The target is a CopG family transcriptional regulator from the Terrabacteria group.

Target sequence: MAVPTSVRLSDELNEKLTLWTNSHNISKSEFIVQVLAEKLEDLYDIQEADLAMQDWLDNGQVTYSHDDMMKRYG

Starting minibinder sequence: SVHLTPAEYRLLLRGLFREARRLARSPDPEERAIAEFIERVFREHGSGDPGVAIFLAYVLYEAVESGRVRPPDDPDDPVWRSIIEVGREAAAAR

Predicted starting complex, target first:
Amino acid sequence: MAVPTSVRLSDELNEKLTLWTNSHNISKSEFIVQVLAEKLEDLYDIQEADLAMQDWLDNGQVTYSHDDMMKRYG
Amino acid sequence: SVHLTPAEYRLLLRGLFREARRLARSPDPEERAIAEFIERVFREHGSGDPGVAIFLAYVLYEAVESGRVRPPDDPDDPVWRSIIEVGREAAAAR
């Protein structure tokens, strides 16, 4: 069960949000949730990519060739 | 062979994680199967290997070309374009 989180928007931001969501058949709540979810997922993907690269560097940069992968799975 | 700078490789990994998640949520069982394959390859060989990432870009490129996978809503998104361009290069090198 989600606990509500509140934000206070400036009048200018709220006006832009209202105009956009009214013209695009989406509620303010739906738009906010969608945008936050997309942004947070993107930030965590970036972090995971950085960690994966660091792990590869730490483990001697062993690299499969494209041909190796094709033989294994192709 | 396909050559990637560190920045290009980071962008490719980010894109593969995002696309695997998108396909895993798809109502289309063929798209879900591609996501499961991507996840299995990462699990078996580690997500940090550039050769693995290039291979998975190739798999996605071929799946799009054959109509098994729909591209995302914004096909000009640079994250998506990174995957498709790497996959196309890998396919051409065969």

Every complex described here was modelled, and every binding outcome is a prediction rather than a measurement.

## Variant 1: H45M

The swap H45M, in the binder's second helix, was predicted to strengthen binding. Histidine had rested against the target's Y64, R72 and Y73 and made hydrogen bonds to them. Methionine gave up those bonds but kept the same neighbours and also reached target M69, suggesting that a flexible, nonpolar side chain suited this largely hydrophobic patch. Farther away, binder P6, Y9 and R10 gained contact with target M53, W56 and D50, respectively. This variant became the working design.

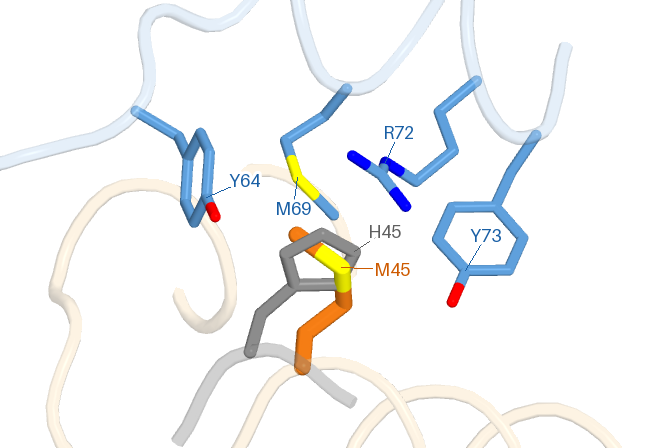
H45M is shown with the old side chain in gray, the new one in orange, and target Y64, M69, R72 and Y73 in blue. Throughout, dashed lines are the polar contacts of just the one model drawn; some don't hold up in repeat predictions, and the text doesn't count them.

## Variant 2: R21H and S47L

Together, R21H and S47L left predicted binding about the same. In the binder's first helix, R21 had formed salt bridges with target E41 and D45, whereas histidine touched E41 and made a hydrogen bond to D45. In a binder loop, S47 had only grazed target A52, while leucine leaned on target E48. A loss at one site may have offset a gain at the other, or neither may have mattered much. Neither swap was kept.

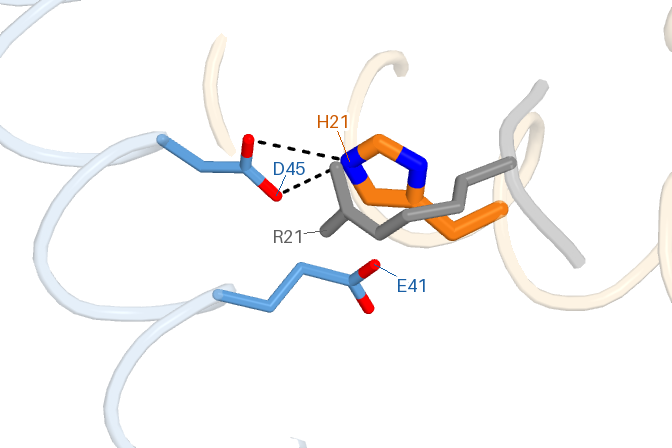
R21H is shown beside target E41 and D45.

## Variant 3: D49N and R94Q

Pairing D49N with R94Q strengthened predicted binding. The binder's loop residue D49 had lain against target T63 and Y64, with a hydrogen bond to the Y64 backbone. Asparagine preserved these contacts and also bonded to the backbone of target V62, plausibly because its amide can donate a hydrogen bond, which a charged aspartate side chain cannot.

At the binder's C-terminus, R94 had hardly reached target H66 and M70, while glutamine settled against H66 and made a hydrogen bond to it. This variant alone could not divide the credit, and both swaps entered the working design.

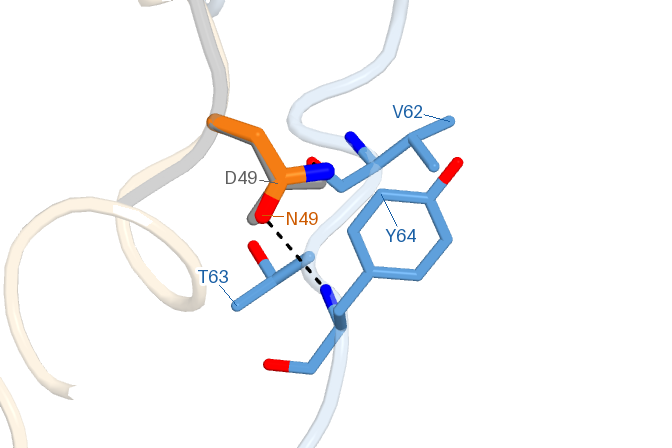
D49N is shown with target V62, T63 and Y64.

## Variant 4: R40H

R40H made no appreciable difference to predicted binding. Arginine and histidine at this position in the binder's second helix both merely brushed target Y73, so there was apparently little to lose and nothing gained. The working design kept R40.

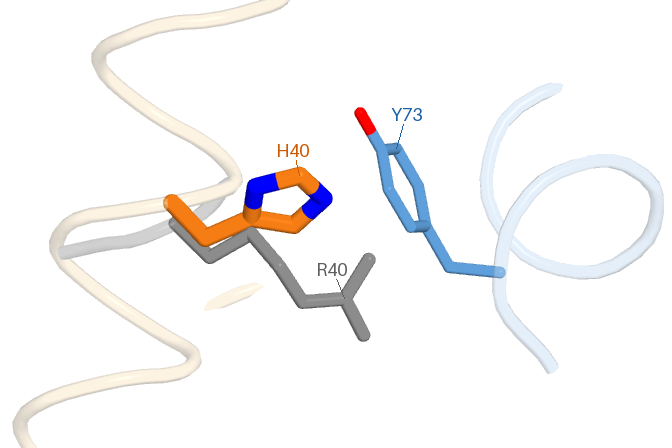
R40H is shown near target Y73.

## Variant 5: Y9I and F55Q

The combination of Y9I and F55Q was predicted to weaken binding. Binder Y9 had covered target M53 and W56, but the smaller isoleucine reached only M53. In the binder's third helix, F55 had nestled among target M69, M70 and Y73. Glutamine kept M69 and made a hydrogen bond to target H66, but lost M70 and Y73.

Other contacts shifted too, including the loss of the salt bridge from binder R25 to target E41. Removing aromatic rings from hydrophobic surfaces was a likely cause, although neither swap could be blamed individually. Both were discarded.

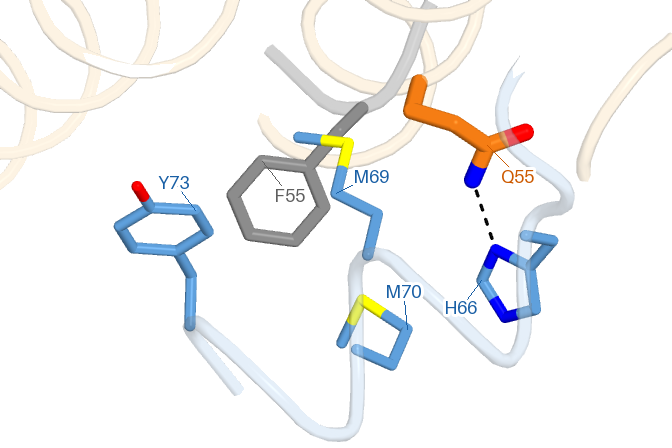
F55Q is shown among target H66, M69, M70 and Y73.

## Variant 6: L13E

Predicted binding weakened with L13E. Leucine in the binder's first helix had sat against target A49, and glutamate did too. The trouble was probably chemical: a carboxylate now faced a methyl group, on a target helix already rich in acidic residues. Among other shifts, binder Y9 lost contact with target W56. L13 stayed in the working design.

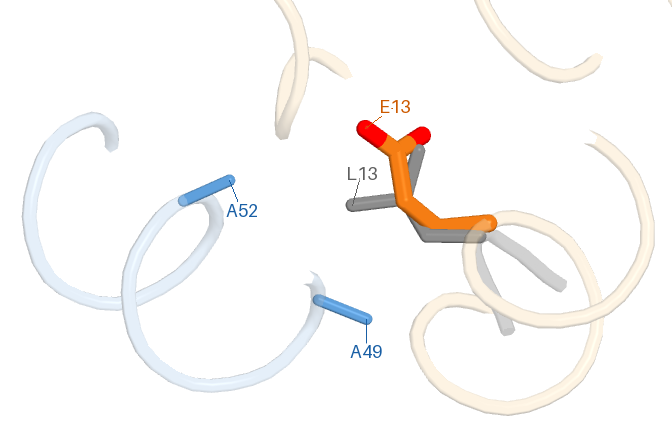
L13E is shown with target A49 and A52.

## Variant 7: R14L

With R14L, binding was predicted to stay about the same. Binder R14 had formed a salt bridge with target D42 and touched target I46. Leucine lost the bridge and lay against target D45 and I46, so the added packing may have roughly paid for the missing charge pair. The swap was not carried forward.

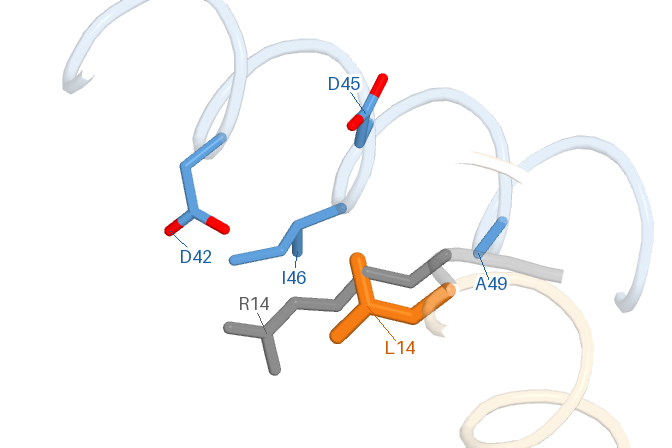
R14L is shown alongside target D42, D45, I46 and A49.

## Variant 8: P6L

P6L had little effect on predicted binding. Near the start of the binder's first helix, proline had made only glancing contact with target M53, and leucine met it more fully. Binder Y9 and R10 already touched that methionine, which may have left little benefit in covering it further. P6 was retained.

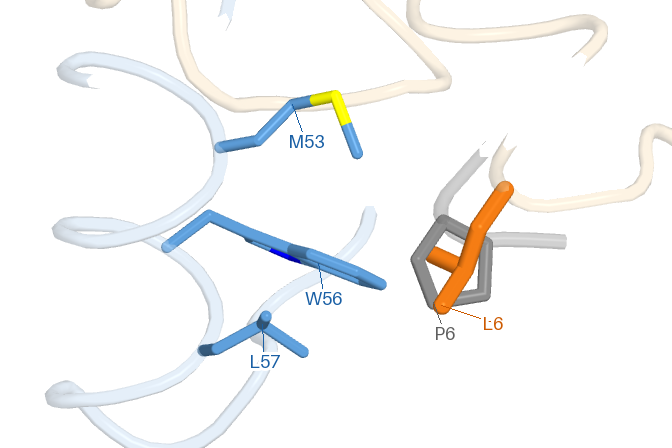
P6L is shown with target M53, W56 and L57.

## Variant 9: A90L

The swap A90L was predicted neither to strengthen nor to weaken binding appreciably. Alanine in the binder's fourth helix had scarcely reached target H66, and leucine closed the gap. Elsewhere, binder N49 replaced binder Y9 against target W56, and binder N49 and P50 lost contact with target T63. These exchanges brought no net advantage, and A90 remained.

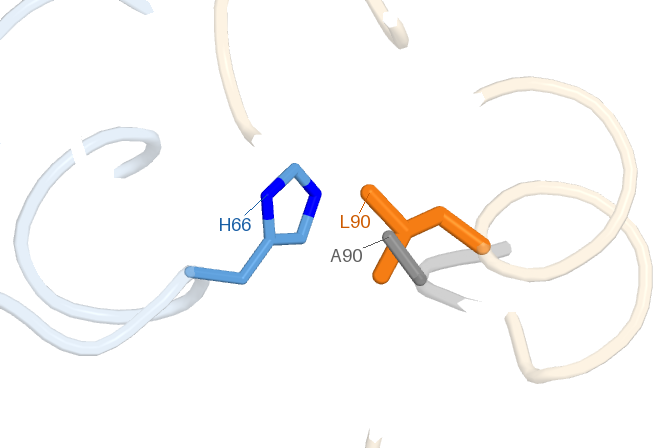
A90L is shown next to target H66.

## Variant 10: A90V

A90V also left predicted binding essentially unchanged. Valine made fuller contact with target H66 than alanine had, but binder Q94 stopped resting against that histidine. Taken with the leucine variant, this suggested that extra nonpolar bulk at binder position 90 offered little. The swap was set aside.

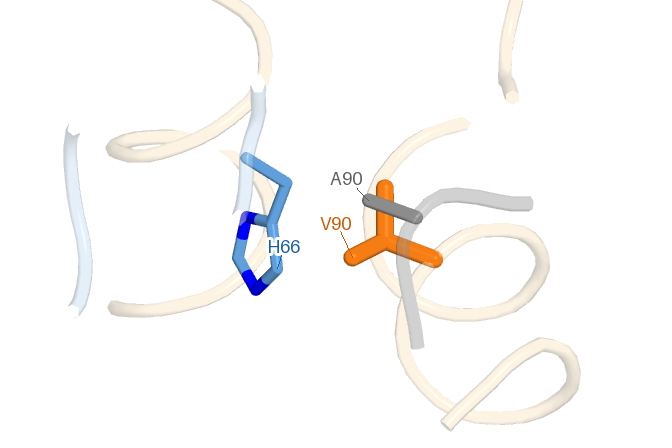
A90V is shown beside target H66.

## Variant 11: Y58E

Predicted binding held roughly steady with Y58E. Tyrosine in the binder's third helix had lain across target H66 and M70. Glutamate exchanged that packing for a hydrogen bond to H66, which may have compensated for the missing ring. This aromatic residue thus appeared replaceable, but with no gain the working design kept Y58.

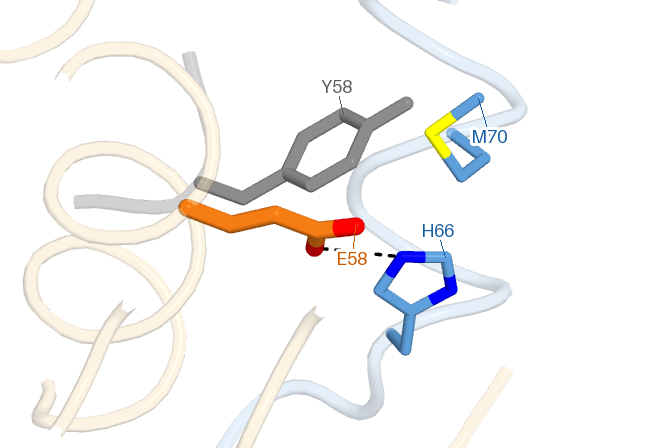
Y58E is shown with target H66 and M70.

## Variant 12: Q94I

Q94I produced no clear change in predicted binding. Isoleucine could not make glutamine's hydrogen bond to target H66, but it touched both H66 and target M70, and binder F55 also gained contact with H66. The binder's last position seemed to accept either polar or nonpolar contact. Q94 stayed.

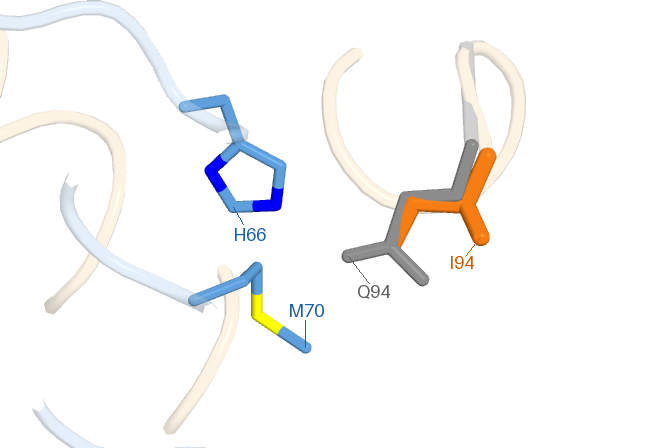
Q94I is shown near target H66 and M70.

## Variant 13: V52R

V52R was predicted to weaken binding. In the working design, this valine in the third helix had fitted against target Y64 and M69, while arginine kept only M69. Binder P50 and Q94 also lost packing against target T63 and H66, respectively. A long, charged side chain was probably a poor match for a site that had held a compact, nonpolar one. The swap was dropped.

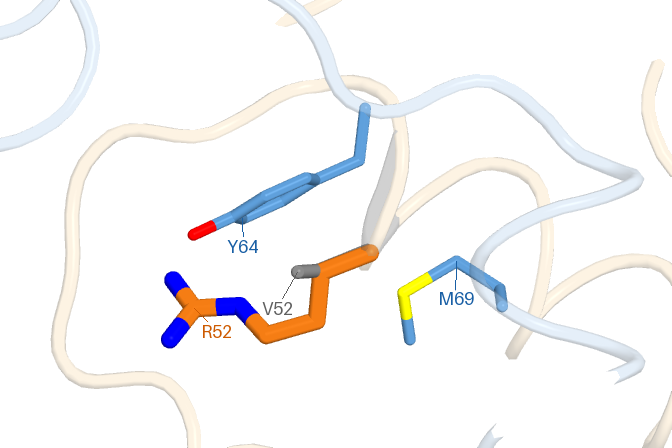
V52R is shown with target Y64 and M69.

## Variant 14: F55E

F55E weakened predicted binding by a large margin. Like glutamine before it, glutamate made a hydrogen bond to target H66 and still touched target M69, but gave up phenylalanine's contacts with target M70 and Y73. Binder Y58 lost its hold on M70 as well.

Because this swap came alone, it showed that binder position 55 mattered in its own right. Both polar replacements fitted the inference that a hydrogen bond could not make up for a ring seated among hydrophobic side chains, and partly burying a charge may have added to the cost. F55 was kept.

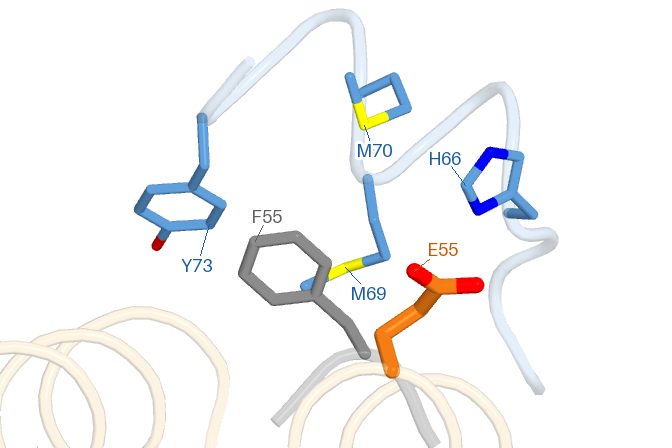
F55E is shown among target H66, M69, M70 and Y73.

## Variant 15: R40G and G51M

Combining R40G with G51M was predicted to weaken binding greatly. Glycine at binder position 40 lost arginine's faint contact with target Y73. Binder G51 had lightly touched target T63, Y64 and M69, whereas methionine pressed against target Y64 and S65. Nearby, binder N49 lost its hydrogen bond to the target's Y64 backbone and its contact with T63.

The added bulk may have pushed the binder's loop out of place, but a new glycine could also have destabilized the second helix. The effects were not separated, and neither swap was retained.

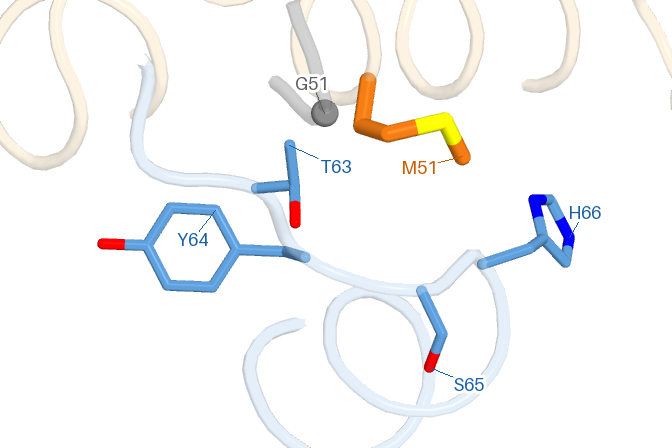
G51M is shown alongside target T63, Y64, S65 and H66.

## Variant 16: R14I

R14I was predicted to strengthen binding. Isoleucine gave up arginine's salt bridge with target D42, kept the contact with target I46, and added target D45 and A49. Meanwhile, binder R18, one helical turn along, formed its own salt bridge with D42.

Leucine at this position had brought neither the A49 contact nor the replacement bridge, so hydrophobicity alone did not explain the gain. Isoleucine branches closer to the backbone, and that shape may have fitted the target helix better while R18 supplied the charge pair. R14I joined the working design.

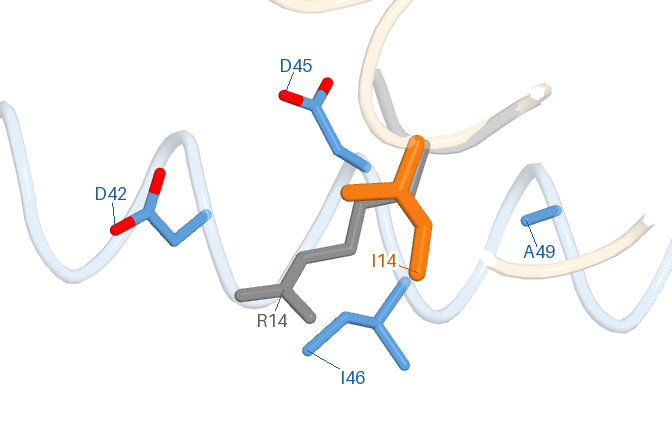
R14I is shown with target D42, D45, I46 and A49.

## Variant 17: R25F

After R25F, predicted binding was about the same. Binder R25 had formed a salt bridge with target E41, while phenylalanine found no lasting partner on the target. The bridge may have been dispensable because binder R21 also paired with E41. Binder I14 lost its contact with target A49 too, a caution against crediting that contact alone for the gain from R14I. R25 remained.

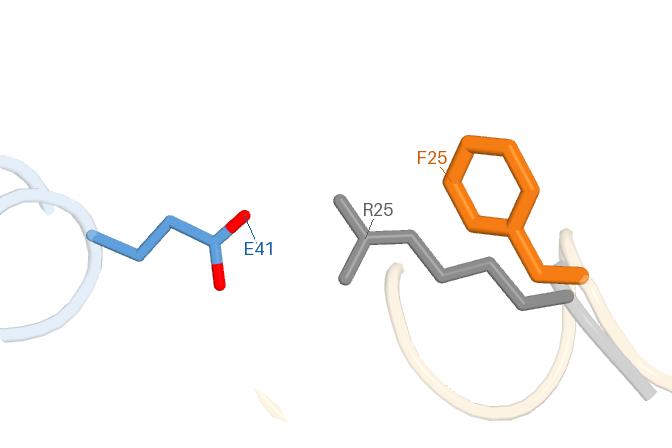
R25F is shown with target E41.

## Variant 18: N49D

N49D, which restored the starting residue, was predicted to weaken binding. Aspartate still touched target T63 and Y64 and bonded to the Y64 backbone, and it added a hydrogen bond to T63. However, it lost asparagine's bond to the backbone of target V62. This reversal isolated binder position 49 and supported the idea that a neutral amide, able to donate a hydrogen bond, had contributed to the earlier paired gain. N49 was kept.

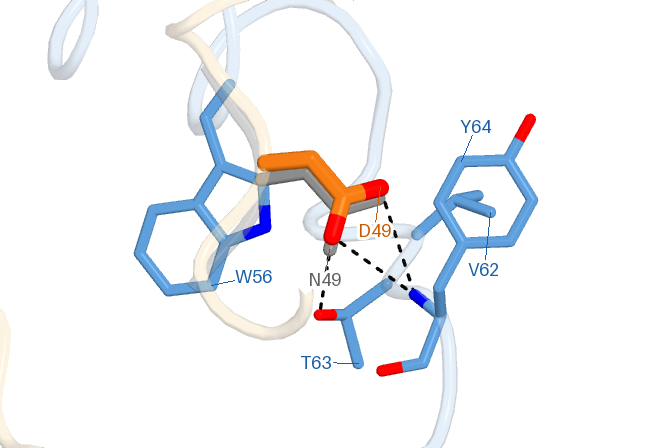
N49D is shown with target W56, V62, T63 and Y64.

## The final design

The best design overall was variant 16, which carried R14I, H45M, D49N and R94Q. It was predicted to bind far more strongly than the starting design, and its interface was modelled with confidence.

Final sequence: SVHLTPAEYRLLLIGLFREARRLARSPDPEERAIAEFIERVFREMGSGNPGVAIFLAYVLYEAVESGRVRPPDDPDDPVWRSIIEVGREAAAAQ

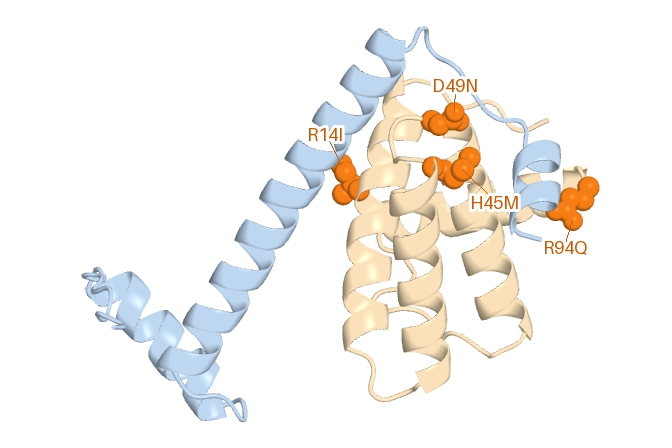
The whole final complex is shown with the target in pale blue, the binder in pale orange, and the side chains that differ from the start as orange spheres.

## What this target wants from a binder

The predictions favored nonpolar side chains against the target patch formed by Y64, M69, M70 and Y73. On the binder, that meant a flexible methionine at 45, a compact valine at 52 and an aromatic ring at 55. Beside this patch, they favored asparagine at binder position 49, bonding to the backbone of target V62 and Y64.

Along the target's acidic helix, they favored hydrophobic contact flanked by positive charge. Binder L13 and I14 together covered target I46 and A49, while binder R10, R18 and R21 paired with the surrounding acids. Binder F17 also lay along this helix, although no swap tested it.

The predictions argued against glutamate at binder positions 13 and 55, arginine at 52 and aspartate at 49. The pairs Y9I with F55Q and R40G with G51M were also disfavored. The single swaps tried at binder positions 6, 25, 40, 58, 90 and 94 changed little, even when they added a contact. Matching each side chain's shape and chemistry to its site appeared to matter more for predicted binding than simply touching more of the target.